Nanobody design against histone acetyltransferase

The target is a histone acetyltransferase, or possibly one domain of it: MKVNIADLHPTQLYLSEKKLQDIQMLYQSAETNQVDPISILAFGDCLLITDGHHRAYQALLAGRDTISAEWDRDGGDELYHLYAQACEERKIYSVFDLEDRILAQDGYEAKWYNWCDGFNQAATLLLKR

The starting nanobody, numbered sequentially along its chain: QVQLVESGGGLVQAGGSLRLSCAASGLTFRFSALGWFRQAPGKEREFVAAIRPTGRADYADSVKGRFTISRDNSKNTQYLQMNSLKPEDTAVYYCAAKPYGLIKSLDSVDYWGQGTQVTVSS

In silico complex, binder last:
């Protein structure tokens, strides 16, 4: 199905420049839309991105209003809600708000991967699973 | 430092079975999404299977019904059981991980293994 990019809410604090470059070639192809649909989850009036932040950002840069999406098959994962809240605490409410958070791959690994490891540990205590 | 180490690759006859393992360290395994991708010579790396923290699995249509992904959180290890192997399954198989969420495509993946060769002879 098609969704408005403006309705998408991130669950990721950073983007990888390398991943964006790899996807950019797919969106410049005149022959096909070979980019897989993003995955989304309903959250209030928003659509949380559960997979496909880089695809959504490239669609925005290509001047598209909409993107192909599919529902996350099983609905919610409470961890996505915590990541969405972490985005909001940093004033990241939309895909456009990621424009100043694009990192080279080594910076992406150092900042985003390490942050997730710490955050997941803390989320274990909050979710009591 | 996250490390993903594959094992269990090798040569197998068509119709045979093989079990790949991927041991992970340096991440919170029970919250991580895990998966397998493969790359045949001259082709792009493609999705094979993924398993969520909840244990739910997703498969590429080309392997559905033949391959089974699983995880053992006590050993920080995921597995890919490959049955009814075909020559078309010949590829380097890569372990994949994401610190949370799900894996569906190449840009989903945050961590890659070094890869293990699977060769299916006719």

All structures and outcomes described here are a model's predictions and have not been verified by experiment.

Round 1. P99R/S108D changes CDR3, where Pro99 rests against target Cys116 and hydrogen-bonds through its backbone to Asn120, and Ser108 hydrogen-bonds to target Asp51. For this variant, predicted affinity declines sharply, so the starting design remains the incumbent. The model finds no reliable pose. An aspartate beside Asp51 could be repelled, but either swap may be responsible.

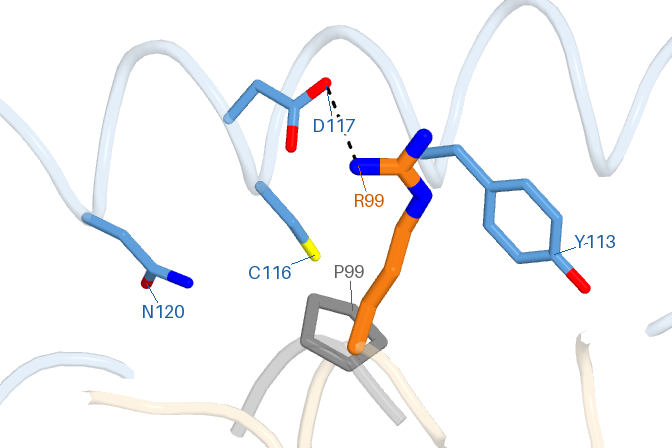
P99R near target Tyr113, Cys116, Asp117 and Asn120, with the old side chain gray, the new one orange and the target's residues blue. Only one of the repeated predictions is pictured each time, with dashes for its possible hydrogen bonds; the text counts only contacts that most of the models share.

Round 2. F31Y adds a hydroxyl to a CDR1 ring that lies against target Asn120 and Thr124. The mutant's computed binding is greatly diminished, and the swap is dropped. The complex can no longer be modelled with confidence, which suggests that this helical surface has little room for an extra polar group.

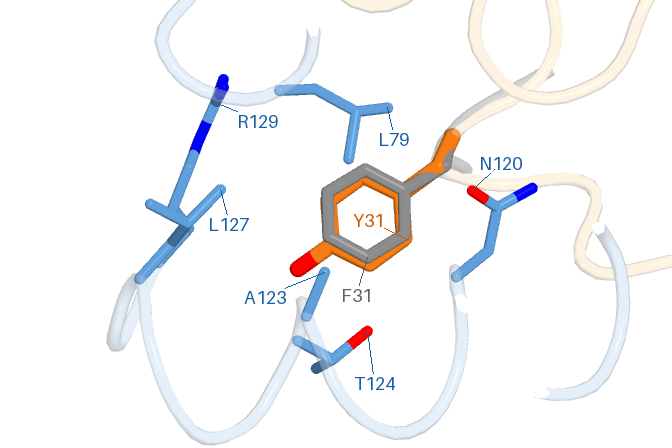
F31Y laid onto the earlier design's pose, near target Leu79, Asn120, Ala123 and Thr124.

Round 3. G26D/V109E replaces Gly26 in CDR1, which only grazes target Asp117, and Val109 in CDR3, whose backbone hydrogen-bonds to target Lys19. The variant is predicted to be a weaker binder than the incumbent and is set aside. Its placement is uncertain. Asp26 might repel Asp117, but the effects of the swaps cannot be separated.

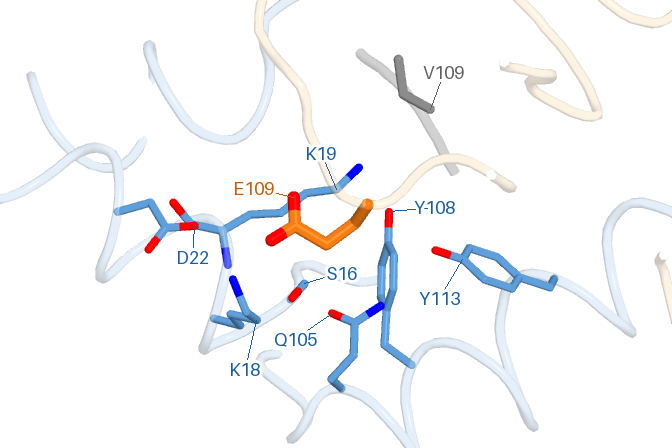
V109E laid onto the earlier design's pose, near target Lys18, Lys19, Asp22 and Tyr108.

Round 4. L102R replaces a CDR3 leucine that sits against target Asp51. Incorporating it is expected to leave affinity about the same, and the incumbent stays. Arg102 forms a salt bridge with target Glu70 and a hydrogen bond to Ser39. Meanwhile, binder Lys104 loses its own bond to Ser39, and binder Asp58 loses its salt bridge to target Arg73, so gains and losses probably cancel.

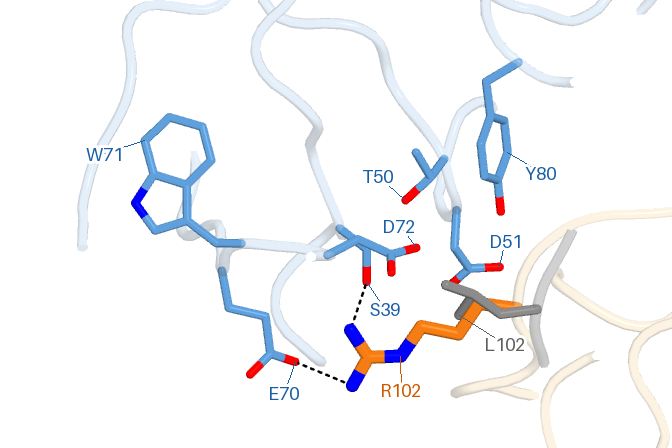
L102R near target Ser39, Thr50, Asp51 and Glu70.

Round 5. Y111I alters the end of CDR3, where Tyr111 leans on target Tyr113. By the model's reckoning, this variant is a stronger binder, and it becomes the incumbent. Ile111 still meets Tyr113, while binder Thr28 gains hydrogen bonds to target Asp117 and binder Asp110 settles against target Tyr108. A smaller hydrophobic side chain may let nearby residues seat better.

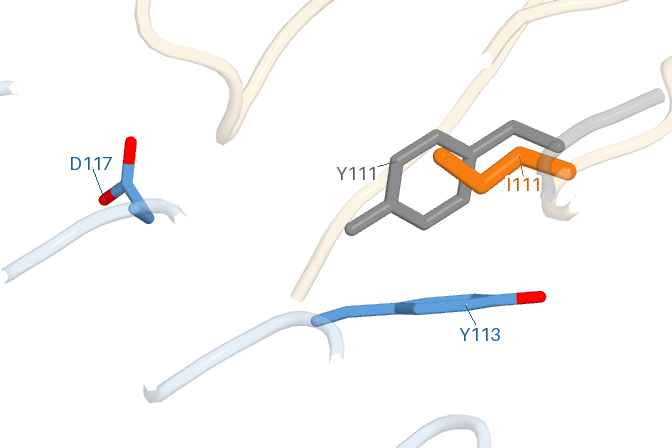
Y111I beside target Tyr113 and Asp117.

Round 6. R30E/R52S replaces Arg30 in CDR1, now in only faint contact with target Thr124, and Arg52 in CDR2, which forms salt bridges with target Asp72 and Asp74. Predicted affinity improves, and both swaps are carried forward. Glu30 remains peripheral. Ser52 hydrogen-bonds to Asp74, binder Thr54 gains a bond to that residue's backbone, and binder Lys98 gains one to the backbone of target Thr50. Binder Arg56 loses its salt bridge to Asp74. Close hydrogen bonding may suit this acidic loop better than long-reaching ion pairs, though Glu30 could also contribute.

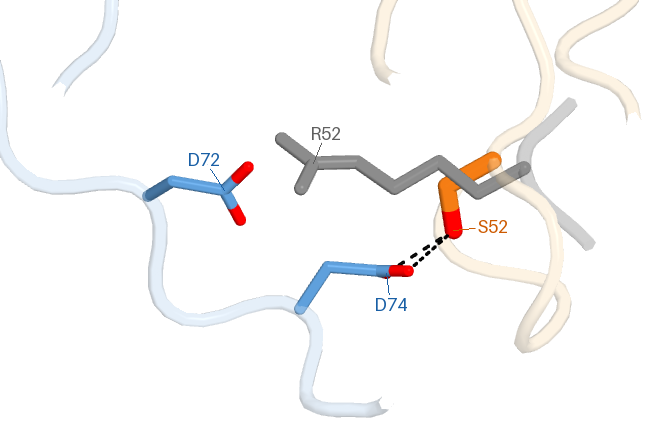
R52S beside target Asp72 and Asp74.

Round 7. Y100L/D110E changes CDR3. Tyr100 nestles among target Thr11, Leu79, Tyr80, Tyr83, Trp112 and Cys116 and hydrogen-bonds to the Thr11 backbone. Asp110 forms a salt bridge with target Lys19 and a hydrogen bond to Tyr108. This mutant's modelled binding is diminished, and neither swap is kept. Glu110 retains those interactions and adds contact with target Tyr113, but Leu100 no longer reaches Thr11, Trp112 or Cys116. An underfilled pocket is the likelier cause.

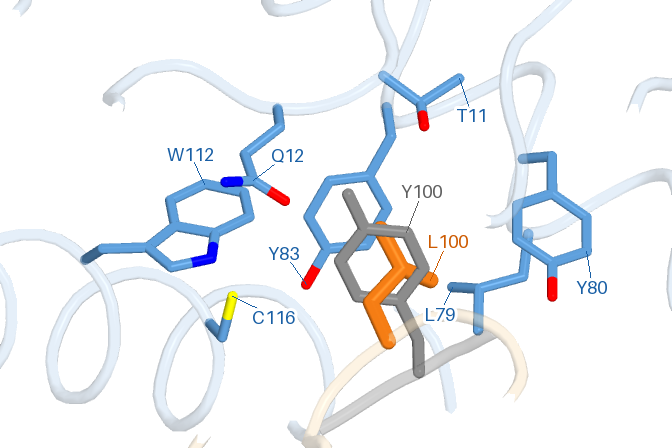
Y100L among target Thr11, Leu79, Tyr80, Tyr83, Trp112 and Cys116.

Round 8. F31M/V109Q replaces Phe31, which now covers target Leu79, Asn120, Ala123 and Thr124, and Val109, with its backbone bond to target Lys19. The variant is computed to bind far more weakly than the incumbent and is discarded. No dependable pose emerges. Flexible methionine may be a poor substitute for a flat ring, but Gln109 could equally be at fault.

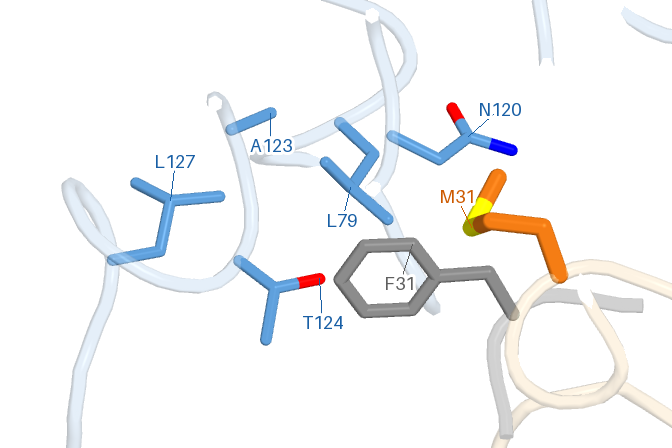
F31M near target Leu79, Asn120, Ala123 and Thr124.

Round 9. P99Y/K104S changes CDR3, where Pro99 touches target Cys116 and Asn120, and Lys104 lies against target Asp51. Incorporating the pair is predicted to boost affinity, making this the incumbent. Tyr99 keeps the backbone bond to Asn120 and spreads across target Tyr113, Cys116 and Asp117. Ser104 hydrogen-bonds to target Asp51 and Arg55. Broader coverage of the helix and a compact polar fit are both plausible reasons, and neither is tested alone.

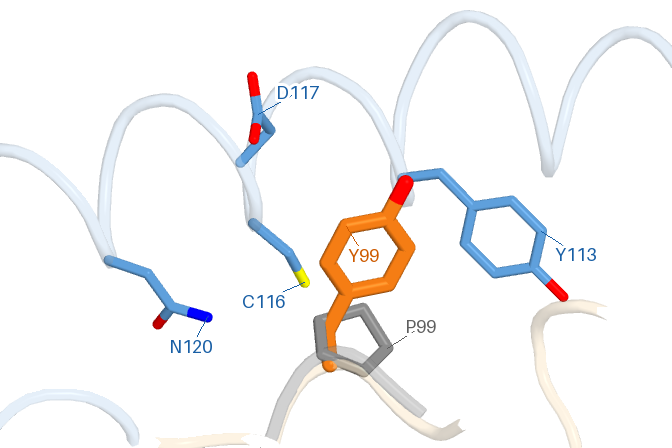
P99Y near target Tyr113, Cys116, Asp117 and Asn120.

Round 10. S52N/D110Y replaces Ser52, hydrogen-bonded to target Asp74, and Asp110, which forms a salt bridge with target Lys19 and hydrogen-bonds to Tyr113. The model rates this variant a much weaker binder, so the incumbent stands. Asn52 still bonds to Asp74, but binder Thr54 loses its backbone-mediated bonds there. Tyr110 stays against Tyr113 but cannot pair with the charge on Lys19. Both losses may matter.

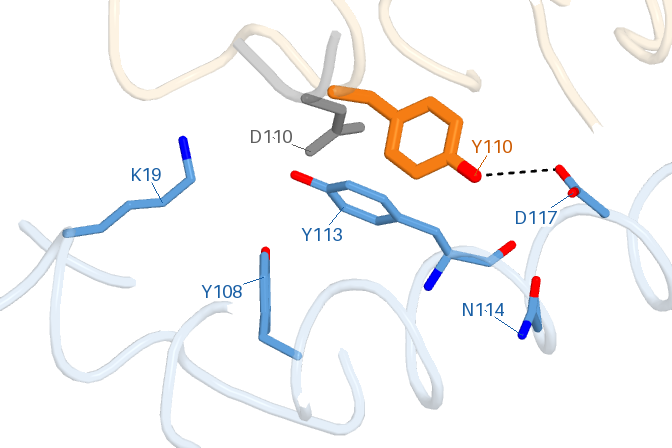
D110Y near target Lys19, Tyr108 and Tyr113.

Round 11. K98L replaces a CDR3 lysine that forms a salt bridge with target Asp51 and hydrogen-bonds to the Thr50 backbone. Computed affinity falls steeply, and Lys98 is retained. The variant has no convincing docked arrangement. Leucine supplies neither a charge nor a side-chain hydrogen-bond donor, so it probably leaves these target groups unsatisfied.

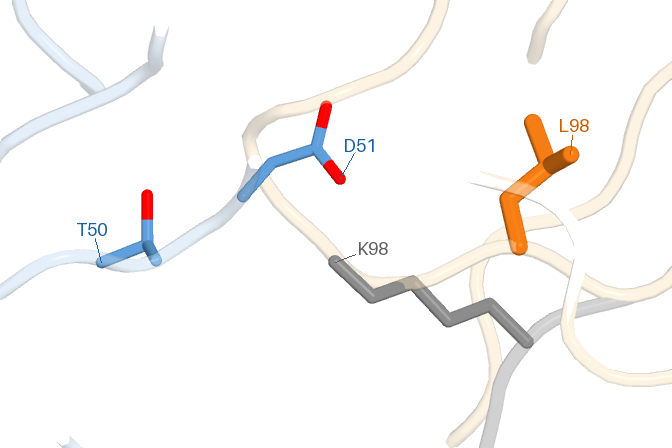
K98L laid onto the earlier design's pose, beside target Thr50 and Asp51.

Round 12. S52A/V109F removes the Ser52 hydroxyl that bonds to target Asp74 and enlarges Val109, whose backbone bonds to target Lys19. The mutant's predicted binding is severely diminished, and it is not adopted. The model cannot place it reliably. Losing the hydroxyl may hurt, but every variant altering Val109 has also lacked a firm pose, which a backbone contact does not explain.

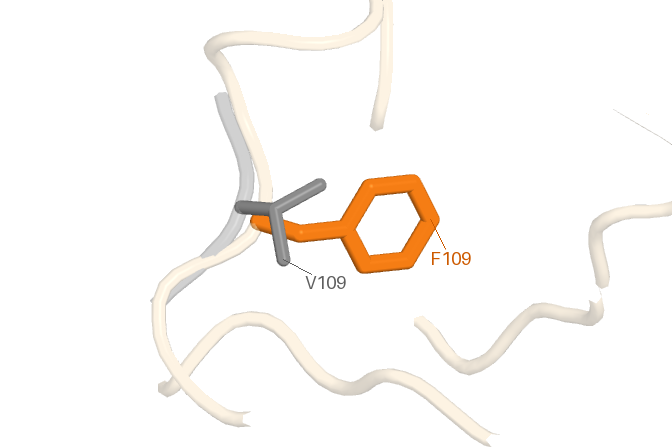
V109F, with no target residue close enough to be drawn.

Round 13. S52H/R56N changes CDR2, where Ser52 hydrogen-bonds to target Asp74 and Arg56 only brushes it. The variant is expected to bind less well than the incumbent, which stays. Asn56 gains a hydrogen bond to Asp74, but His52 touches it without bonding, and binder Thr54 loses a backbone bond to it. As with asparagine, a larger residue at position 52 may push the loops out of register.

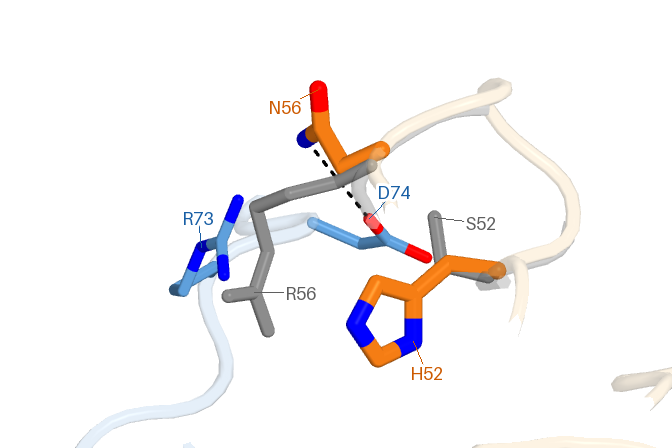
S52H and R56N beside target Arg73 and Asp74.

Round 14. F31Q/L102Y replaces Phe31, on its patch around target Leu79 and Ala123, and Leu102, which touches target Asp72 and shares a backbone hydrogen bond with Thr50. Incorporating these swaps greatly reduces modelled affinity, and both are dropped. Gln31 hydrogen-bonds to target Thr124 but leaves Ala123. Tyr102 makes only glancing contact with target Thr50 and Asp51, and CDR2 loosens its hold on Asp74. The new bond apparently cannot offset these losses.

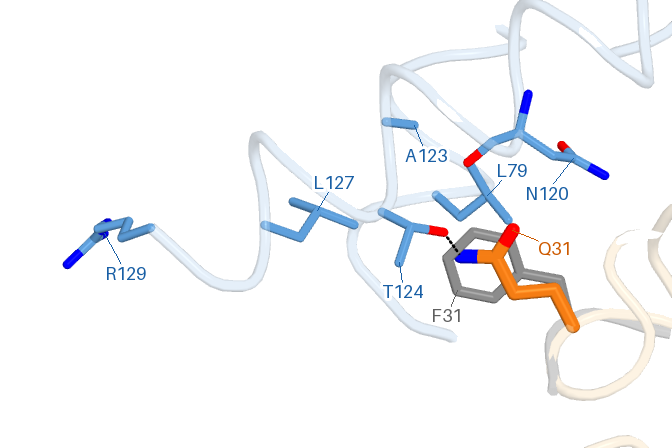
F31Q near target Leu79, Asn120, Ala123 and Thr124.

Round 15. Y100S/S108A shrinks Tyr100, in its pocket by target Thr11 and Trp112, and Ser108, which hydrogen-bonds to target Asp51 and Arg55. By the model's estimate, the variant is far weaker, and the incumbent is unchanged. Ser100 scarcely reaches the pocket walls, Ala108 cannot make the hydroxyl's bonds, and binder Ser105 loses its bond to target Asp36. The emptied pocket and the lost polar contacts probably both contribute.

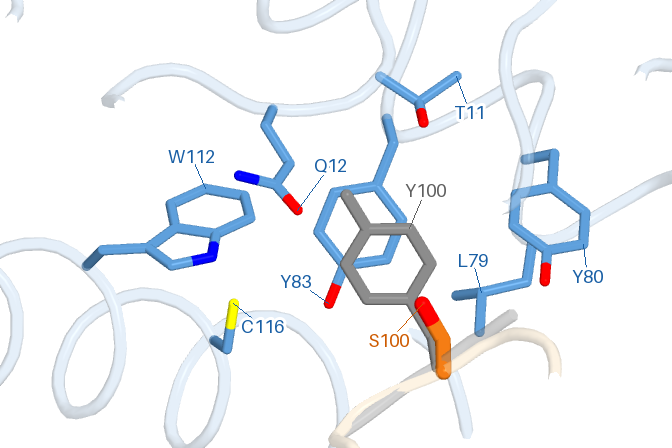
Y100S among target Thr11, Leu79, Tyr80, Tyr83, Trp112 and Cys116.

The best design comes from round 9, carries R30E/R52S/P99Y/K104S/Y111I, and is predicted to bind far better than the start: QVQLVESGGGLVQAGGSLRLSCAASGLTFEFSALGWFRQAPGKEREFVAAISPTGRADYADSVKGRFTISRDNSKNTQYLQMNSLKPEDTAVYYCAAKYYGLISSLDSVDIWGQGTQVTVSS

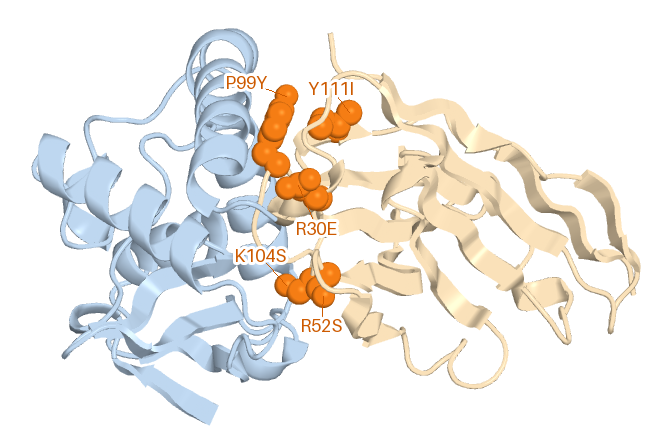
The final complex, with the target pale blue, the binder pale orange and the side chains that differ from the start as orange spheres.

Against the target's helices, the predictions favor aromatic side chains on the binder: Phe31 over Leu79 and Ala123, Tyr99 along Tyr113 to Asp117, and Tyr100 filling the pocket down to Thr11. At position 111, they prefer isoleucine to tyrosine.

At the polar sites, they favor binder Lys98 against target Asp51, small hydroxyl-bearing Ser104 and Ser108 at Asp51 and Arg55, and Ser52 and Thr54 at Asp74. Acidic binder residues Asp107 and Asp110 pair with target Arg55 and Lys19, respectively.

The clearest changes to avoid, each tested alone, are a hydroxyl on binder Phe31 and a leucine in place of Lys98. Paired swaps also argue against shrinking Tyr100, replacing Val109 or Ser108, losing the charge at 110, or departing from serine at 52. An added salt bridge does not necessarily raise predicted affinity if neighboring contacts are lost with it.